# Editing a minibinder against a bacterial GHMP kinase C-terminal domain-containing protein

Target sequence: MKITAEAPVRIDFAGAWTDVPIFYETFGGATLNAAIKKYVHGELLSGDHRATKDGMTVHYEADLPWGAGLGSSASMNVLWLGLVKGRPLSSVQERLVIAEDAFKIEKVLGIIGGKQDQCASAVGGINVFEFTRNGIHSQSVGLSAPRVQELEACLLLCYTRVARLSSRIHENVWGNFAKGNRDIIDALIRMRDSAHDGKEALEKGDFEKFGKILSMQFECTKIMDGSTSNQMLEDLFALVKGDVLGGKPCGAGGGGCVVFCCDGEQGKRRATEKITKAGFTILDLAFDFHGLRVSIES

Starting binder: MRSGWWKYFTEEQKELVKEIAKDIVKDDYDEESIELVGQILVENALIYYPDKDIDEAIKILKKNKDKSDNPLERIIEEVKE

Structure prediction before any mutation:
Amino acid sequence: MKITAEAPVRIDFAGAWTDVPIFYETFGGATLNAAIKKYVHGELLSGDHRATKDGMTVHYEADLPWGAGLGSSASMNVLWLGLVKGRPLSSVQERLVIAEDAFKIEKVLGIIGGKQDQCASAVGGINVFEFTRNGIHSQSVGLSAPRVQELEACLLLCYTRVARLSSRIHENVWGNFAKGNRDIIDALIRMRDSAHDGKEALEKGDFEKFGKILSMQFECTKIMDGSTSNQMLEDLFALVKGDVLGGKPCGAGGGGCVVFCCDGEQGKRRATEKITKAGFTILDLAFDFHGLRVSIES
Amino acid sequence: MRSGWWKYFTEEQKELVKEIAKDIVKDDYDEESIELVGQILVENALIYYPDKDIDEAIKILKKNKDKSDNPLERIIEEVKE
Repeated sequence: MKITAEAPVRIDFAGAWTDVPIFYETFGGATLNAAIKKYVHGELLSGDHRATKDGMTVHYEADLPWGAGLGSSASMNVLWLGLVKGRPLSSVQERLVIAEDAFKIEKVLGIIGGKQDQCASAVGGINVFEFTRNGIHSQSVGLSAPRVQELEACLLLCYTRVARLSSRIHENVWGNFAKGNRDIIDALIRMRDSAHDGKEALEKGDFEKFGKILSMQFECTKIMDGSTSNQMLEDLFALVKGDVLGGKPCGAGGGGCVVFCCDGEQGKRRATEKITKAGFTILDLAFDFHGLRVSIES
Repeated sequence: MRSGWWKYFTEEQKELVKEIAKDIVKDDYDEESIELVGQILVENALIYYPDKDIDEAIKILKKNKDKSDNPLERIIEEVKE
């Protein structure tokens, strides 16, 4: 018997940071994100996965470089919990339980972070996830297949090869939040509310508003801590300014991947040329609507 | 990733790791599944802390499982040193 699994990584559009317990336990949090067709893959290479006396051999691989800023570590933990389940998943609620358990794996490692990456990987699709003391609620973004294709066509995913934010930036932001820094609190509230505005913009096909929402995320994270940006990011955004409707670094910020919403086909063509010439890599982008998949093969 | 480290654990270490796994996950995993979650935890800890041995990795997991989900409480403890 062979058990295989795959879990998608994600890009995020709005509400990063608001998925961290210190914020959402008091204010409620919300994120808008999308699983993409880039995966971590795994299989159990030993016999019965439930009877391992000496440990299981898990062989897995990823469709993209580790540390690309797309939430690979969260997807790896979602994948591992899928292999442990050893059966197909039956509901969104079961997927959200896996996401919460995957978050707890990172917590016990001492990682400071939120839950959106695990949710996106477990559930799949394009969603708003809401976070409160009472748990996680998901709302899918209602897009027709032509609208999904249109969104994929206008988005540009840029891999910057620069490392993501250090844990020190998380410590600084949350330390200042705890002291009642109003600029940080207000920025987080704007980011949270914009997750819902982003869902509405996507459902209406309002890519100009969607692009502005992406750019507002970057503006907000810079308000929270200037180290969420750097000269490379500022230069990259300046380089494509006339070609895009907006953009943001993925996740908490600082590097890794940047998602842009381009100004039509011509904007995407110009941005692509400029980004490639500047030495960055453009990653293929397509949305995954399956989330964590677990298969049993004989 | 390969999980070949488990066979080198003592029964005491295996029991501690399983207890940590039971404490941190919400789902009602069966006993064999809890053992697999425990293996995942140790493999992650050794990857995240590559200079630590198995006993040190288990101590880190045990220490962190008792910490609040609220990252501020963890940050304050580290800063106070």

All structures here are predicted, and every verdict on binding is computed from them rather than measured.

## Design 1

N44->Q with E78->K, versus the starting design: predicted better. In binder helix 4, E78 sits near the like charge of target E171, and lysine turns that repulsion into a salt bridge. In helix 2, Q44 gives up asparagine's hydrogen bond to target N77 and its packing on target W80 and L109, touching target I105 instead. Charge relief is a plausible benefit, but neither edit is tested alone. Both carry forward.

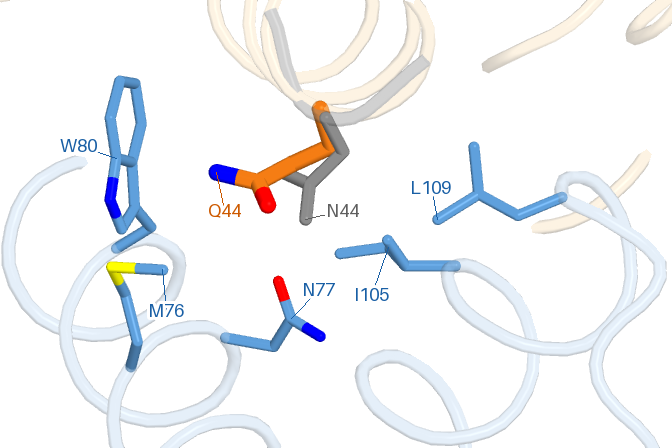
N44->Q beside target N77, W80, I105 and L109, with the old side chain gray, the new one orange and target residues blue. In every panel, a dashed line is a polar contact in that particular model; a bond that most other predictions lack is treated as absent in the text.

## Design 2

The model says Q44->V and L72->V weaken the interface relative to the best design so far. V44 trades target I105 for M76 and L109. In binder helix 4, L72 rests against target I22 and A178, which the shorter valine only grazes. Lost hydrophobic reach may contribute, and binder M1 also leaves target Y60. Neither edit is kept.

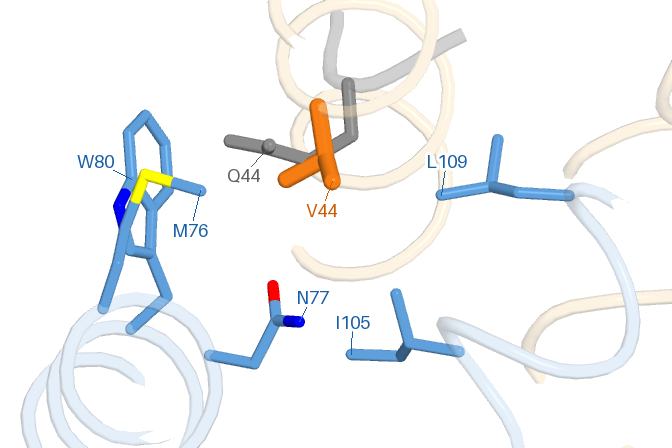
Q44->V with target M76, I105 and L109.

## Design 3

The K7->N, A45->V variant is predicted to be far less able to bind the target. Binder loop residue 7 largely withdraws from target D54, while V45 in helix 2 moves into closer contact with target L109. Binder M1, S3 and W6 also lose contacts. A branched valine could crowd the helix face, but these changes do not clearly explain so large a drop. Both edits are dropped.

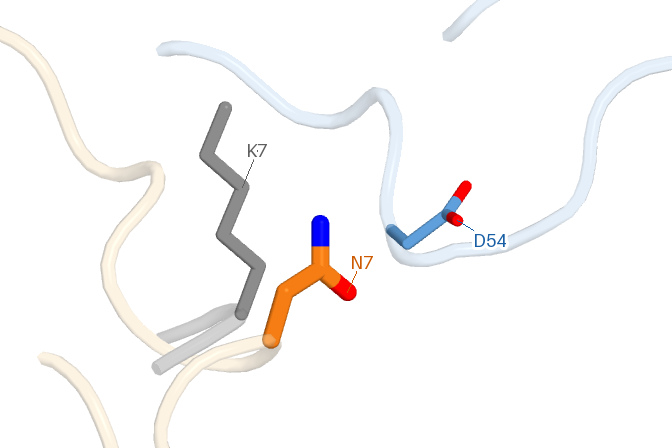
K7->N near target D54.

## Design 4

I24->M with S33->W, versus the best design so far: predicted far worse. In binder helix 1, methionine retains target K104 and V108 and adds I105. In helix 2, tryptophan lies against target M56 and V84, where serine only brushed V84. Despite the extra packing, the added bulk may shift the fit, and binder D69 loses its salt bridge to target K104. Neither edit is kept.

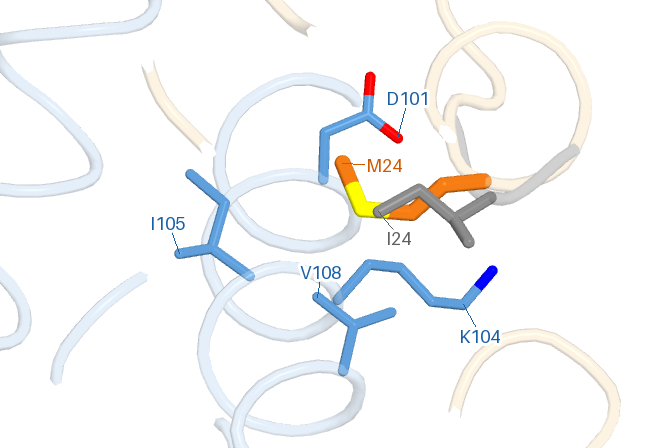
I24->M among target K104, I105 and V108.

## Design 5

The model says E32->D, Y48->R and V79->I leave the interface about as strong as before. In binder helix 2, D32 still meets target R50, and R48 preserves tyrosine's packing on target L109 and I111 while hydrogen-bonding to the L109 backbone. In helix 4, I79 reaches target G175 and K179. Losses at binder M1 and S3 may offset these gains. The edits are set aside.

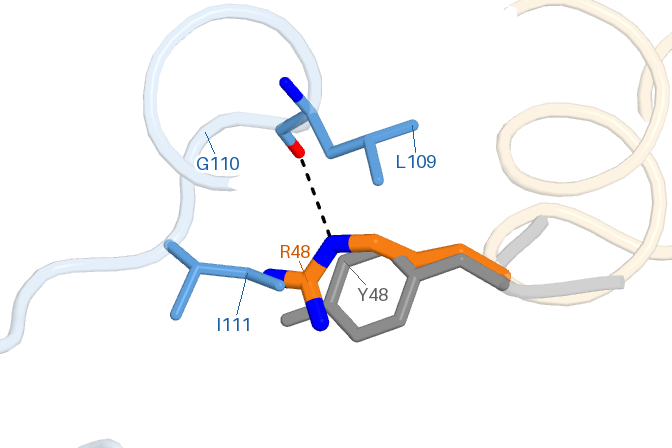
Y48->R beside target L109, G110 and I111.

## Design 6

The K7->Y, K26->H, N64->R variant is expected to be less able to bind. In the binder's loops, Y7 moves from target D54 to K53, and H26 adds a hydrogen bond to target D101. In helix 3, R64 spreads over target V108, L109 and G110 but loses asparagine's hydrogen bond to the V108 backbone. That bond may need a short amide, though binder D27 also loses its salt bridge to target K85. None carries forward.

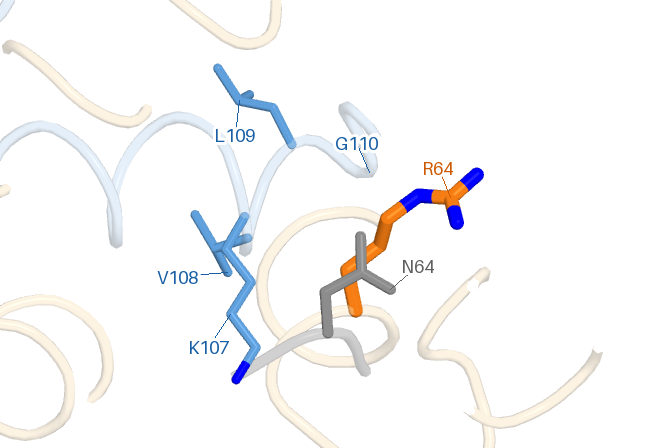
N64->R along target K107, V108, L109 and G110.

## Design 7

K7->R, V25->I and E32->D, versus the best design so far: predicted equivalent. Binder loop residue I25 meets target D101 as valine did, and D32 stays on target R50. R7 only skims target D54, suggesting that loosening this contact is not enough to explain design 3. These conservative edits are not adopted.

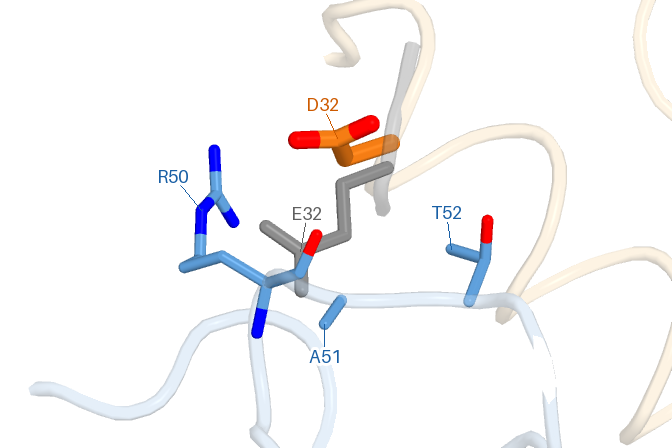
E32->D near target R50, A51 and T52.

## Design 8

The model says I60->M and D69->Y weaken the interface. Position 60, in binder helix 3, stays peripheral to target V108. In the following loop, D69 touches target F103 and forms salt bridges with target K104 and K107, whereas tyrosine finds no stable partner. Removing an acid from between lysines is the likeliest cause, although binder K26 and D27 lose contacts too. Both edits are dropped.

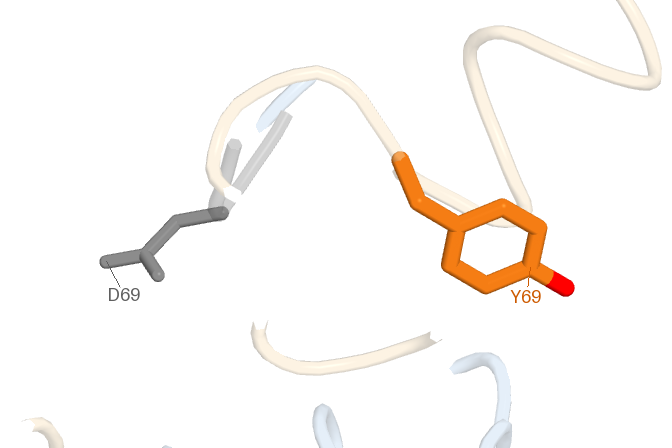
D69->Y, with the old binder laid onto the new pose and no target residue close enough to draw.

## Design 9

The M1->F, S33->Q variant is predicted to be better able to bind. At the binder's N-terminus, phenylalanine stays against target Y60 but loses the backbone hydrogen bond to it. In helix 2, Q33 packs against target V84 and hydrogen-bonds to the backbone of target V84 and K85. A slender polar side chain may suit this spot better than short serine or bulky tryptophan. Both edits carry forward.

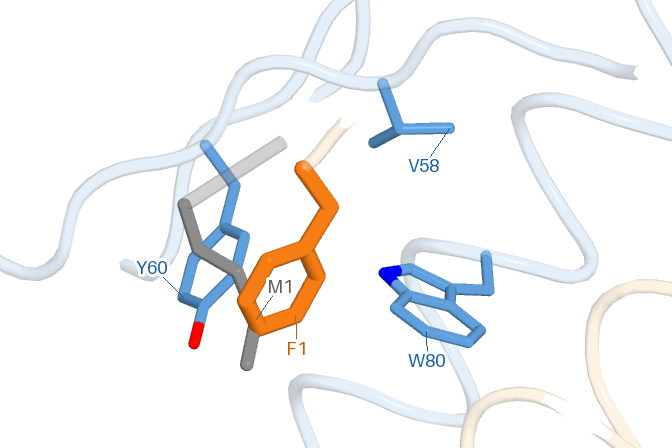
M1->F near target V58, Y60 and W80, with the old binder laid onto the new pose.

## Design 10

F1->M, E19->L and E43->Y, versus the best design so far: predicted better. The restored binder M1 leaves target Y60, touches target M56 and pairs backbones with target V58. Position 19, in helix 1, has no lasting target contact before or after. In helix 2, Y43 replaces glutamate against target W80, where an aromatic ring is plausibly the better partner. Binder Q44 also gains a hydrogen bond to target N77. Credit cannot be divided, and all three edits carry forward.

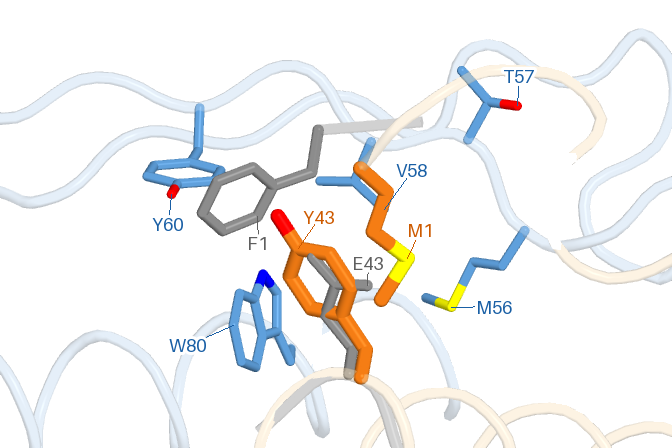
F1->M and E43->Y with target M56, V58, Y60 and W80.

## Design 11

The model says D28->N and L41->I leave the interface's strength about unchanged. Binder loop residue D28 is at the fringe of target K85, whereas neutral N28 hydrogen-bonds to target K85 and D101 and touches V97. Its neighbors K26 and D27 lose their salt bridges to target E100 and K85, so the loop seems to exchange contacts. In helix 2, I41 keeps target I105. Neither edit is retained.

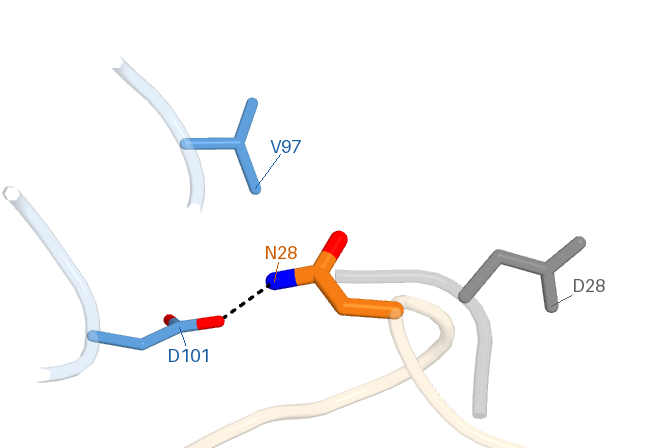
D28->N beside target V97 and D101.

## Design 12

The L41->I, S68->A, V79->I variant is expected to be just as able to bind. Isoleucine again substitutes for binder L41 against target I105, and loop position 68 remains marginal to target K107. I79 settles more closely on target G175 and K179, again without an evident benefit. The best design so far stands.

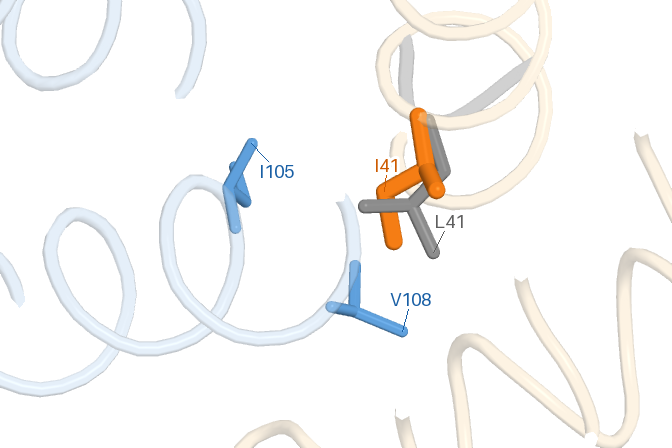
L41->I near target I105 and V108.

## Design 13

G38->A with Y48->R, versus the best design so far: predicted equivalent. Position 38, in binder helix 2, stays clear of the target. R48 again covers target L109 and I111 and bonds to the L109 backbone, so arginine's long aliphatic stem can apparently stand in for the ring. Both edits are set aside.

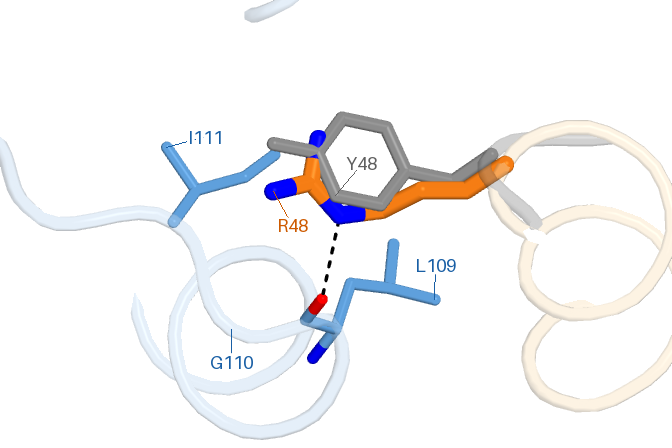
Y48->R against target L109, G110 and I111.

## Design 14

The model says I24->T and K78->V leave the interface intact overall. Threonine, branched like isoleucine, keeps binder position 24 on target K104 and V108. V78 forfeits the salt bridge to target E171 and hardly reaches that residue. If position 78 helped in design 1, removing the acid may have mattered more than adding the base. Neither edit is kept.

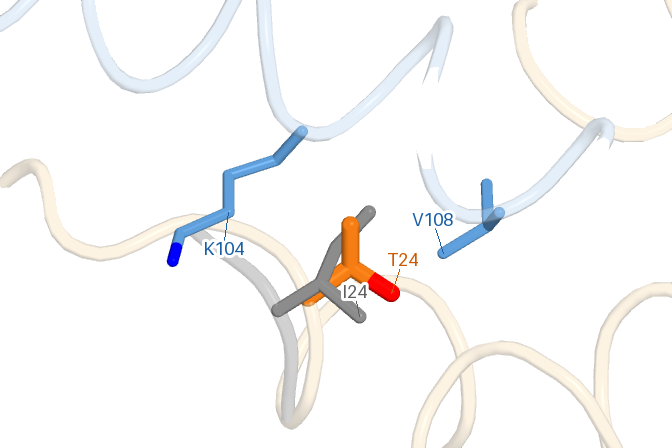
I24->T beside target K104 and V108.

## Design 15

The D28->E, E32->K variant is predicted to bind about as well as the best design so far. Binder E28 gains a backbone hydrogen bond to target K85. K32 loses contact with target R50, as might be expected of like charges, yet there is no clear penalty, suggesting that this contact is dispensable. The edits are not adopted.

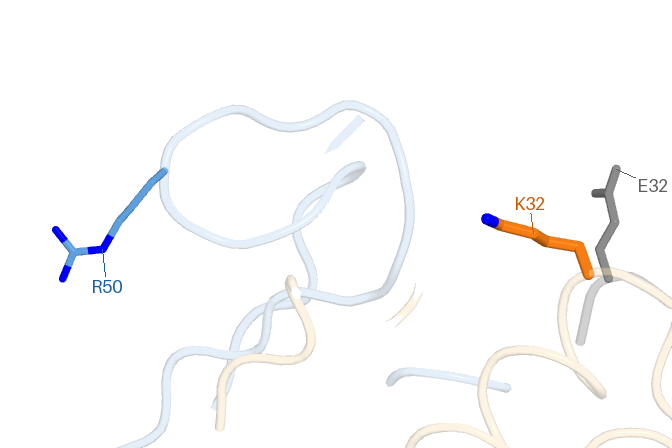
E32->K near target R50.

## Design 16

L36->Y with Q39->W, versus the best design so far: predicted equivalent. In binder helix 2, Y36 keeps target M56 and V84 and extends to target L44 and K53. W39 leaves target G55 and M56, sacrificing a hydrogen bond to the M56 backbone, and lies against target W80. New aromatic packing may simply balance what is lost. Neither edit is kept.

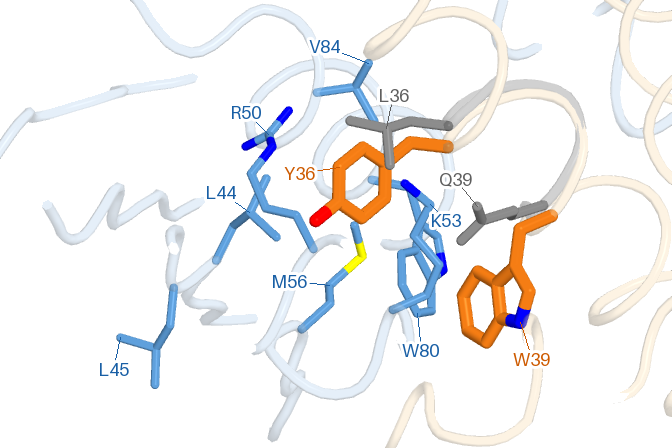
L36->Y and Q39->W with target L44, K53, M56, W80 and V84.

## What the target wants

Design 10 is the best overall, predicted to bind far better than the start, with a confidently modelled interface. It carries E19->L, S33->Q, E43->Y, N44->Q and E78->K.

Final binder: MRSGWWKYFTEEQKELVKLIAKDIVKDDYDEEQIELVGQILVYQALIYYPDKDIDEAIKILKKNKDKSDNPLERIIEKVKE

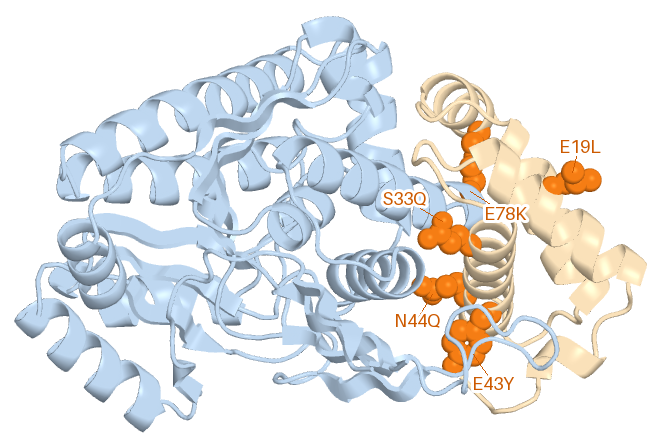
The final complex, with the target pale blue, the binder pale orange and side chains that differ from the start as orange spheres.

The predictions favor a largely hydrophobic face on binder helix 2: L36 against target M56 and V84, I40 and Y43 on target W80, leucine or isoleucine at 41 on target I105, and tyrosine or arginine at 48 over target L109 and I111. Binder L72 extends the packing to target I22 and A178.

Around this core, they favor amides at binder 33, 44 and 64, hydrogen-bonding to the target's V84 and K85 backbone, N77 and V108 backbone, respectively. They also favor an acid at binder 69 between target K104 and K107, and no acid at 78 facing target E171. Binder positions 28, 32 and 79 look tolerant.

Changes to avoid are those seen in designs predicted to be weaker: methionine at 24 with tryptophan at 33, asparagine at 7 with valine at 45, valines at 44 and 72, and replacement of N64 or D69 with larger side chains. Because every edit is tested in combination, these preferences remain inferences, and extra contacts alone do not reliably improve predicted binding.